Q: The target is the endoribonuclease YbeY: MNQVIDLQQKIQFDIAAICSYADSLSDAIAEAAGKTFSVAFISNERMKQLNSTFRGKDAATDVLSFPFEAQPFEPESDEIGDIVISAEQAQKQAAENGLSLEGEIKQLILHGVLHLCGYDHETDDGEMNARELELRDELGI

The starting nanobody, numbered sequentially, is: DVQLQASGGGSVQAGGSLRLSCVASQNISSSSPLGWYRQVPGSQRERVALIFLGDTNYAGSVEGRFTISRDNAKNSIYLQMNNLKPEDSAVYYCRAGLGRVYWGQGTQVTVSS

The two are predicted to dock like this:
């Protein structure tokens, strides 16, 4: 069961629907089968802090992914990482993209899960984009 | 490496209180999430409480009864558990970090009716 945690109070959305969606991703994504992840929703202010700490950027962003890093002497874990989403950025992007907030959130979570599974669109030859589009079609998002 | 040491478990009657402590061997970034999880034999670990960048979140089953807090000067997090119920009996673990995640050793909480 994947955990969805709402840590902000400015943006309202159906957390139960997002929980159900997150669990459906474990069924839909072969790379994530038998694995777990978490999603945390935070404010822009908190996202600015994280982006500054981990990326050196003084700005909010929409999503950050934190893959779990096993050390050589540690057993493998069923947890693949944490995804952190700015609810305020998601709302802004939903409006810009002509999507519902829930629809935008679902796309951000999918994007984050693919990063946790080892995809990296900044260094690949389009594999992440192709996989993402395939999965969005399967999930109807 | 960061090592987390959890303590404060024990046996208590229903309605009682316990305070769990988790001490880190070195400073943990204020930007790192800190949490308490619990596990009953045969089940997955479940999140009980989380503190992240000053915000808190609780599992519905413990909301209003449990309080997570941190003391950065002591590299510690705490879980104050009030009005304990038999269903709160579990091994409790502390967890810290993003990316590189650290778990504490478990501390047993047993609540008798």
């Amino acid at each position: 069961m994947n955990q969805v945690i709402d840590l902000q109070q400015k943006i309202q959305f159906d957390i139960a629907a997002i929980c159900s969606y997150a669990d459906s991703l474990s069924d839909a994504i072969a790379e994530a089968a038998g694995k777990t992840f978490s999603v945390a929703f935070i404010s822009n202010e908190r996202m600015k802090q994280l982006n500054s700490t981990f990326r050196g950027k003084d700005a909010a962003t929409d999503v950050l992914s934190f893959p779990f890093e096993a050390q050589p002497f540690e057993p493998e874990s069923d947890e693949i990482g944490d995804i952190v989403i700015s609810a305020e950025q998601a709302q802004k992007q939903a409006a810009e993209n002509g999507l519902s907030l829930e629809g935008e959130i679902k796309q951000l979570i999918l994007h984050g899960v693919l990063h946790l599974c080892g995809y990296d669109h900044e260094t690949d030859d389009g594999e992440m984009n192709a996989r993402e589009l395939e999965l969005r079609d399967e999930l109807g998002i | 490496d960061v090592q987390l040491q959890a303590s404060g478990g024990g046996s208590v009657q229903a309605g009682g209180s316990l305070r769990l402590s988790c001490v880190a061997s070195q400073n943990i970034s204020s930007s790192s999430p800190l949490g308490w999880y619990r596990q009953v034999p045969g089940s997955q670990r479940e999140r009980v409480a989380l503190i992240f960048l000053g915000d808190t979140n609780y599992a519905g089953s413990v909301e209003g009864r449990f309080t997570i807090s941190r003391d950065n000067a002591k590299n510690s997090i705490y879980l104050q558990m009030n009005n304990l119920k038999p269903e709160d009996s579990a091994v409790y673990y502390c967890r810290a970090g993003l990316g590189r995640v650290y778990w504490g050793q478990g501390t047993q909480v047993t609540v008798s009716s």

A: All structures and binding outcomes here are computed predictions, with no affinity measurements behind them.

Q: The first mutant is L98F, in the binder's CDR3. L98 rests against the target's F54, F66 and D82. What happens?

A: The predicted effect is strongly negative, and the mutant has no reliable binding pose. Phenylalanine is still hydrophobic, but its rigid ring may be too bulky for the space leucine fills.

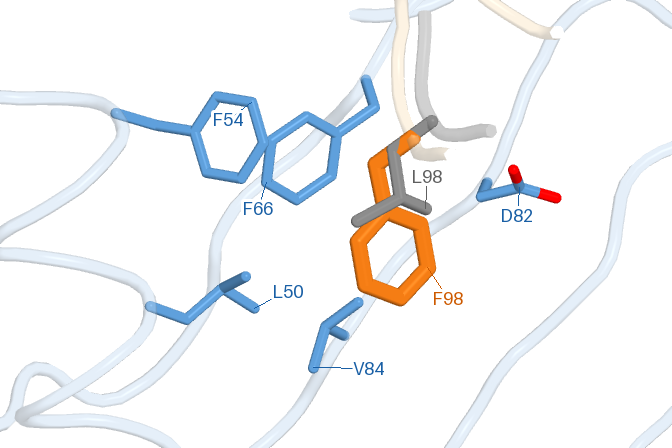
L98F near target L50, F54, F66, D82 and V84, with the old side chain gray, the new one orange and target residues blue. In every panel, a dashed line is a polar contact in that particular model; the description keeps to bonds found in a majority of the models.

Q: What about G54Q and N57D in CDR2, together with L98P? Binder G54 grazes target R46, while N57 contacts target I5 and L7 and hydrogen-bonds to the backbone of D6.

A: That is a large predicted loss, with no dependable complex. Aspartate cannot normally donate a hydrogen bond as asparagine does, and proline shortens and stiffens position 98. Any of the replacements could be responsible.

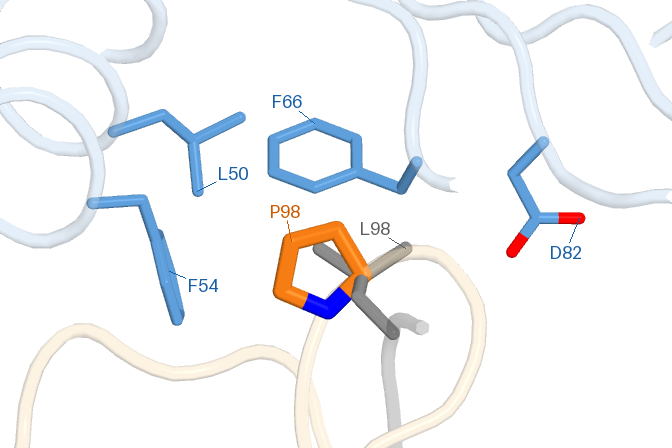
L98P beside target L50, F54, F66 and D82.

Q: Take S31I and S32N in CDR1, with T56I in CDR2. S31 hydrogen-bonds to target T53, S32 has no lasting contact, and T56 brushes target L7.

A: This mutant comes out ahead in the prediction and becomes the best design so far. Neither I31 nor N32 holds a contact, I56 still only brushes target L7, and binder L98 loses target F54. The contacts do not explain the gain, and no single replacement can be credited.

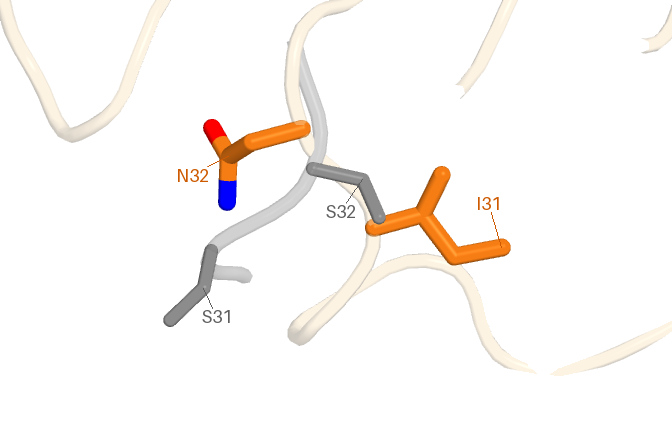
S31I and S32N, with the old binder laid onto the new pose and no target residue close enough to draw.

Q: On that design, binder L98 lies against target L50, F66 and D82. How does L98E fare?

A: It is expected to be a much weaker binder, and no convincing pose emerges. Glutamate would put a negative charge among hydrophobic groups and next to target D82. Given the phenylalanine result, both size and polarity seem to matter here.

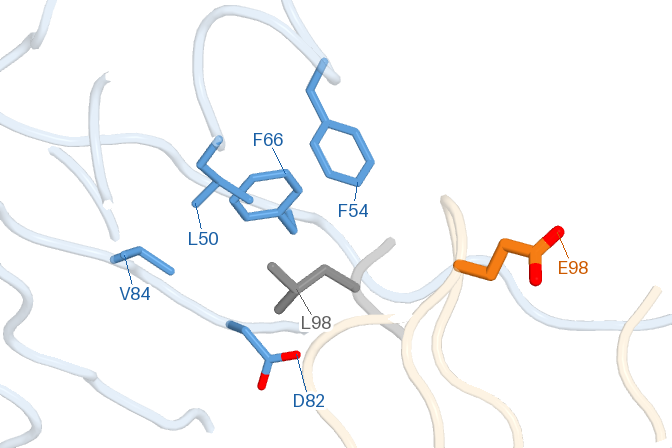
L98E laid onto the earlier design's pose, near target L50, F54, F66, D82 and V84.

Q: Consider L50F, F52Y and L53R in CDR2. Binder L50 touches target I5, and F52 meets target L7, I42, L50 and V84. L53 leans on target R46 and makes a backbone hydrogen bond to it.

A: Together they are predicted to weaken binding sharply, leaving the pose uncertain. The larger side chains may crowd the hydrophobic patch, and arginine may repel target R46, but these effects cannot be separated.

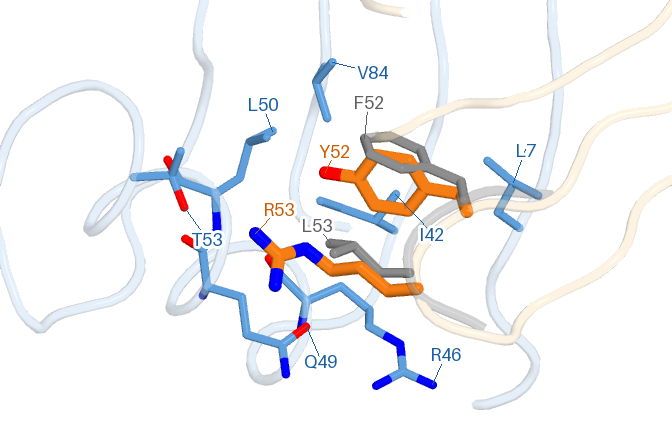
F52Y and L53R laid onto the earlier design's pose, near target L7, I42, R46, Q49, L50, T53 and V84.

Q: And F52I alone, replacing the ring that meets target L7, I42, L50 and V84?

A: It falls far behind in the prediction and has no trustworthy pose. Isoleucine branches right next to the backbone, which may be the wrong shape for this site.

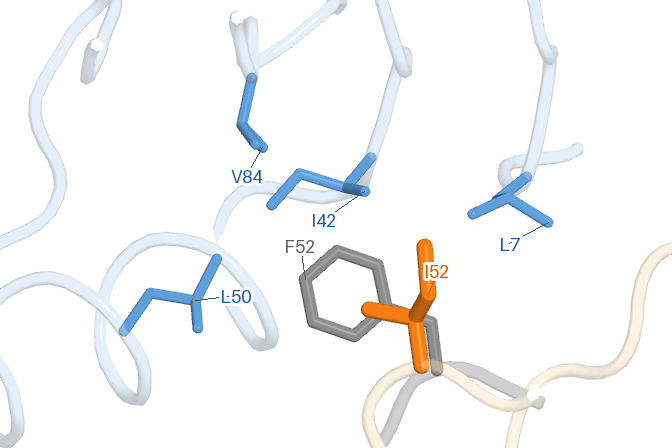
F52I among target L7, I42, L50 and V84.

Q: What does F52L do to that same ring's site?

A: It gives a predicted gain and is carried forward. L52 touches only target L7, but binder L53 now reaches target Q49, and L98 regains target F54. A smaller side chain may let its neighbors settle closer. Since isoleucine is the same size, leucine's more distant branch point probably matters too.

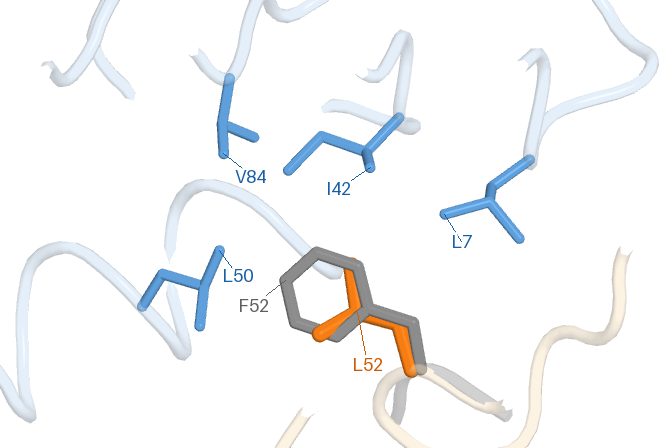
F52L among target L7, I42, L50 and V84.

Q: Binder N32 has no persistent contact with the target. What about N32P?

A: The predicted effect is negative. P32 makes no steady contact either, so the cause may lie within CDR1, where proline restricts the backbone right beside the binder's existing P33.

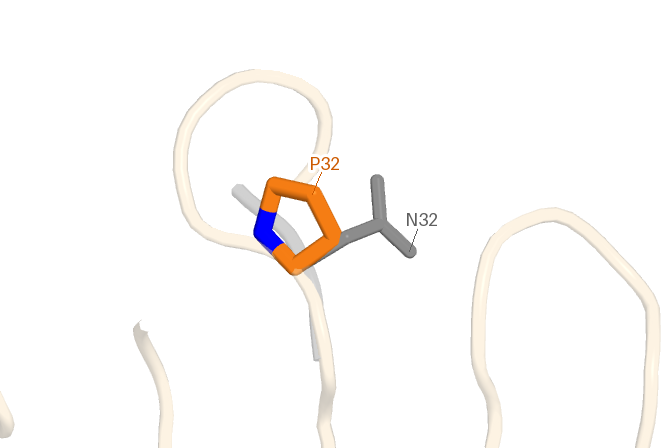
N32P, with no target residue close enough to draw.

Q: In CDR2, D55 touches target L7 and forms a salt bridge with target R46. How does D55T do?

A: The prediction is a large loss, without a credible pose. Threonine is neutral and cannot form the salt bridge, which suggests that this charge pair helps anchor the loop.

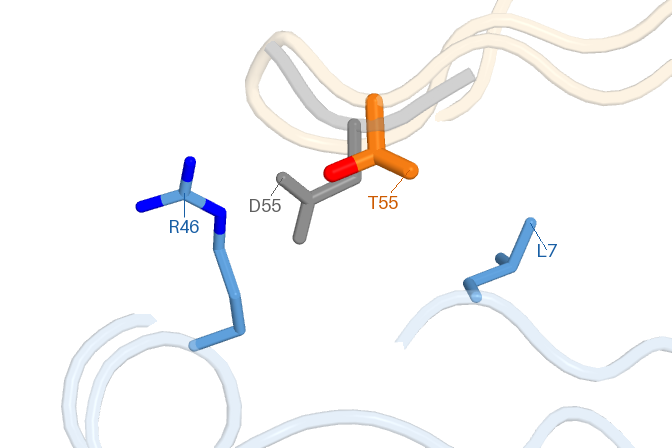
D55T beside target L7 and R46.

Q: R95 in CDR3 forms a salt bridge with target D82. What follows from R95A?

A: This mutant is expected to bind far more weakly, and its placement on the target is unresolved. Alanine has neither the reach nor the charge to pair with D82, so this bridge is probably another anchor.

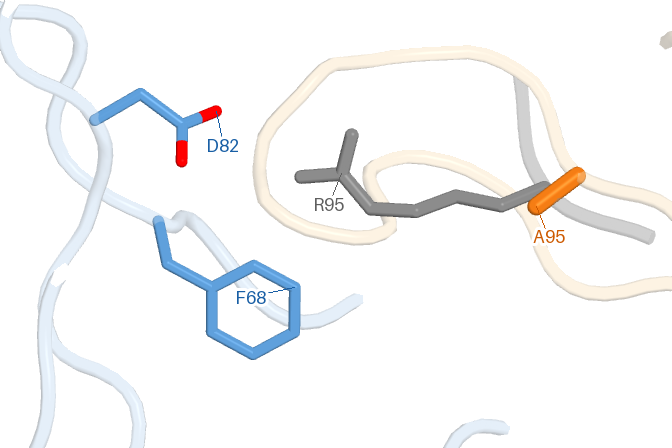
R95A near target F68 and D82.

Q: P33M changes a CDR1 residue that holds no contact with the target. What is the result?

A: It is predicted to strengthen binding and becomes the best design so far. M33 has no steady contact itself. However, binder N32 now meets target F54, binder L50 reaches target L7, and framework R45 forms a salt bridge with target E79. Binder G99 loses its backbone hydrogen bond to target E69. Removing proline may free the loop to seat differently.

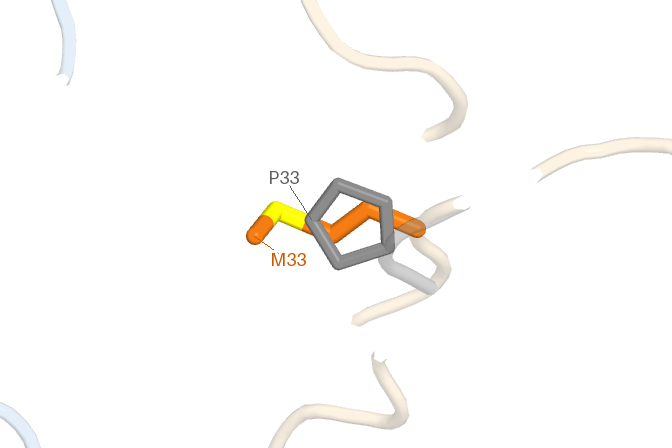
P33M, with no target residue close enough to draw.

Q: With binder N32 now against target F54, what does N32Y do?

A: It comes out behind in the prediction. Y32 contacts target L50, T53 and F54 and hydrogen-bonds to T53. Elsewhere, though, binder R45 loses target E79, R47 loses its backbone hydrogen bond to target Q3, and binder L50 loses target L7. The large ring may shift the whole binder, costing more than it adds.

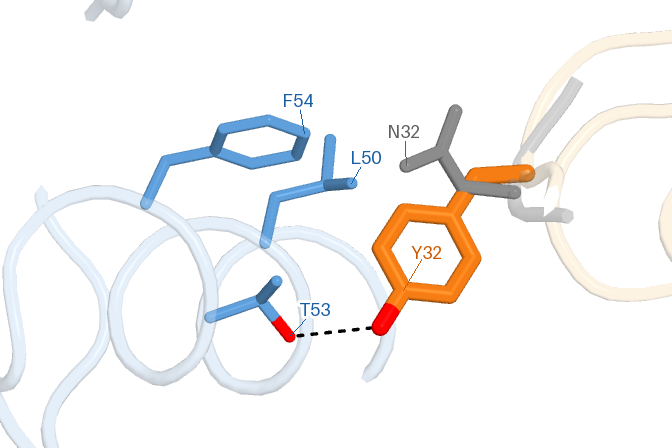
N32Y beside target L50, T53 and F54.

Q: And N32A, at that same contact with target F54?

A: Predicted binding is about unchanged, so N32 stays. Alanine only skims target L50 and F54, and binder R95 loses a contact with target F68. The asparagine side chain apparently contributes little of its own.

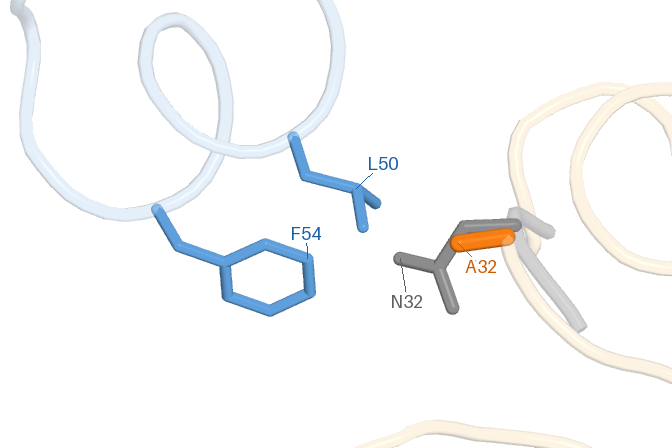
N32A near target L50 and F54.

Q: Suppose N32S, L52F and I56T restore the starting residues at those positions. N32 touches target F54, L52 touches target L7, and I56 grazes L7.

A: The result is a predicted loss. S32 and T56 make only glancing contacts, while F52 again meets target L7, I42, L50 and V84. The binder's R45 bridge and R47 backbone bond disappear, as does L53's contact with target Q49. This fits the earlier preference for leucine at 52, though the replacements are not separated here.

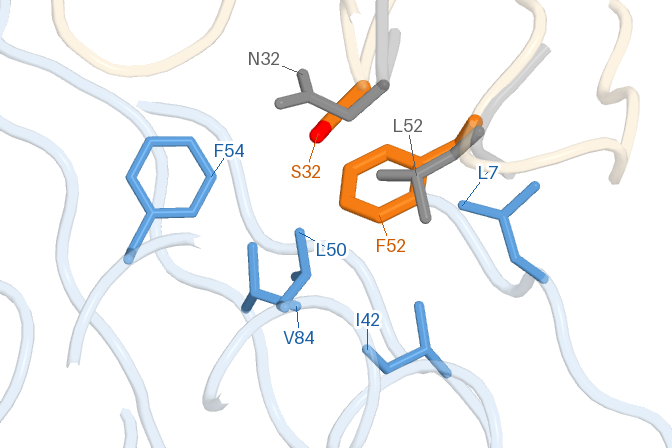
L52F and N32S near target L7, I42, L50, F54 and V84.

Q: What about N32S, L52H and G99K? N32 meets target F54, L52 meets target L7, and G99 in CDR3 lightly brushes target F66 through E69.

A: The predicted effect is strongly negative, and no reliable complex forms. Histidine brings polarity to a hydrophobic patch, and lysine may not fit where glycine passes so close to the target. Neither is established as the cause.

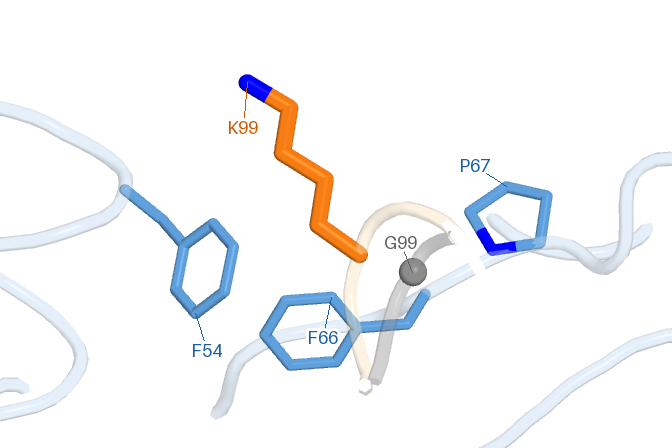
G99K near target F54, F66 and P67.

Q: Binder L53 lies against target R46, Q49 and L50, with a backbone hydrogen bond to R46. How does L53E fare?

A: It is predicted to weaken binding. E53 keeps the backbone bond and touches target R46 and L50, but loses Q49 and forms no salt bridge with R46. Binder N32 picks up target L50. Position 53 seems better served by a nonpolar surface than by a charge.

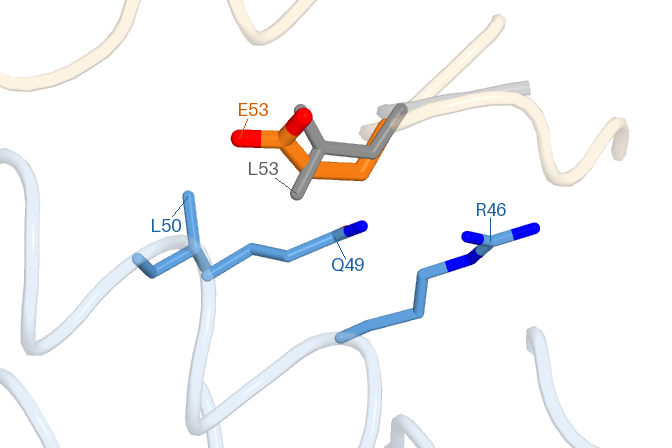
L53E beside target R46, Q49 and L50.

Q: Take S30R and L34V in CDR1, with I56T. S30 and L34 have no lasting target contacts, and I56 just brushes target L7.

A: The prediction barely moves, and the replacements are not kept. R30 and V34 hold no contacts, T56 still brushes target L7, and binder N32 gains target L50. These positions appear tolerant, unless opposing effects cancel.

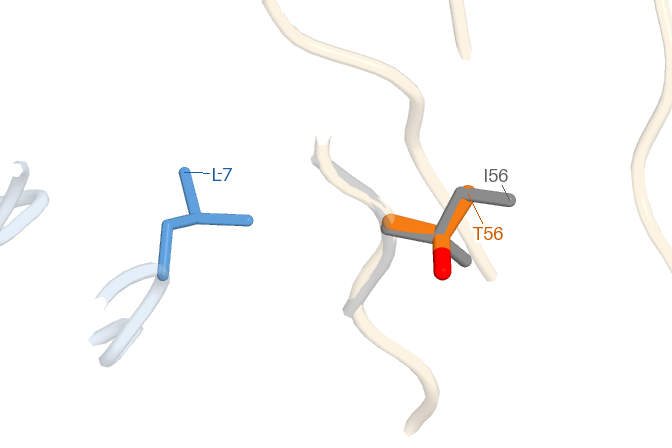
I56T near target L7.

Q: How about L52M, N57K and R100P? L52 touches target L7, and N57 contacts target I5 and L7 while hydrogen-bonding to the D6 backbone. R100 in CDR3 has a salt bridge with target E69.

A: This mutant is expected to be a weaker binder. M52 adds target I42, and binder N32 adds target L50, but K57 drops the hydrogen bond and P100 loses the bridge. Binder L53, D55 and R95 also lose contacts with target Q49, R46 and F68, respectively. The missing polar links are a plausible cause, though no replacement is isolated.

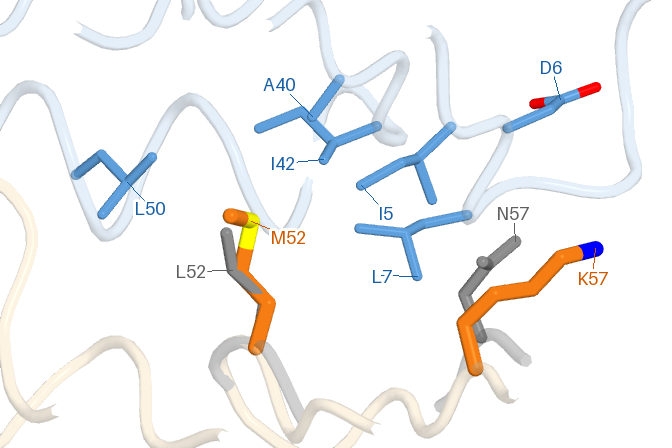
L52M and N57K near target I5, D6, L7, A40, I42 and L50.

Q: Which design is best overall?

A: The one carrying S31I, S32N, P33M, F52L and T56I. It is predicted to bind far more strongly than the starting nanobody, with a confidently modelled interface.

Its sequence is: DVQLQASGGGSVQAGGSLRLSCVASQNISSINMLGWYRQVPGSQRERVALILLGDINYAGSVEGRFTISRDNAKNSIYLQMNNLKPEDSAVYYCRAGLGRVYWGQGTQVTVSS

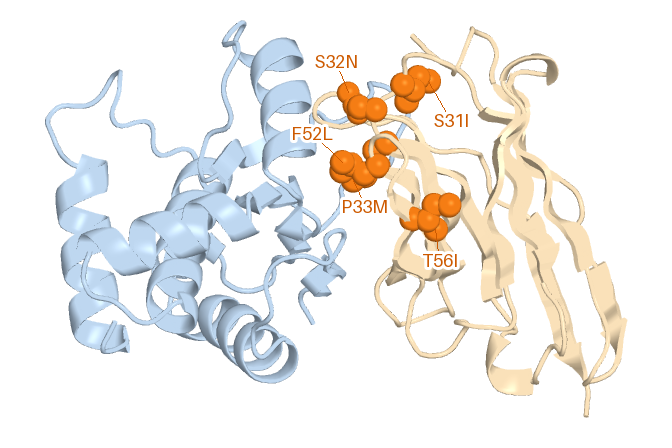
The final complex, with the target pale blue, the binder pale orange and side chains that differ from the start as orange spheres.

Q: What does this target want from a binder?

A: The predictions favor well-fitted hydrophobic side chains flanked by charge pairs. They favor leucine at binder 98, against target L50, F66 and D82, at 52, against target L7, and at 53, along the helix bearing target R46. Binder D55 and R95 supply the opposite charges for target R46 and D82, and removing either is a large predicted loss.

Supporting contacts come from binder L50 and N57 around target I5 to L7, R100 and V101 at target E69 and F68, and framework Q44, R45 and R47 near the target's N-terminus, though none was changed alone.

The predictions disfavor a ring or negative charge at binder 98, isoleucine at 52, glutamate at 53, tyrosine at 32, and proline at 32 or 33. Extra contacts at one position are no advantage in these models when they come at the expense of the wider interface.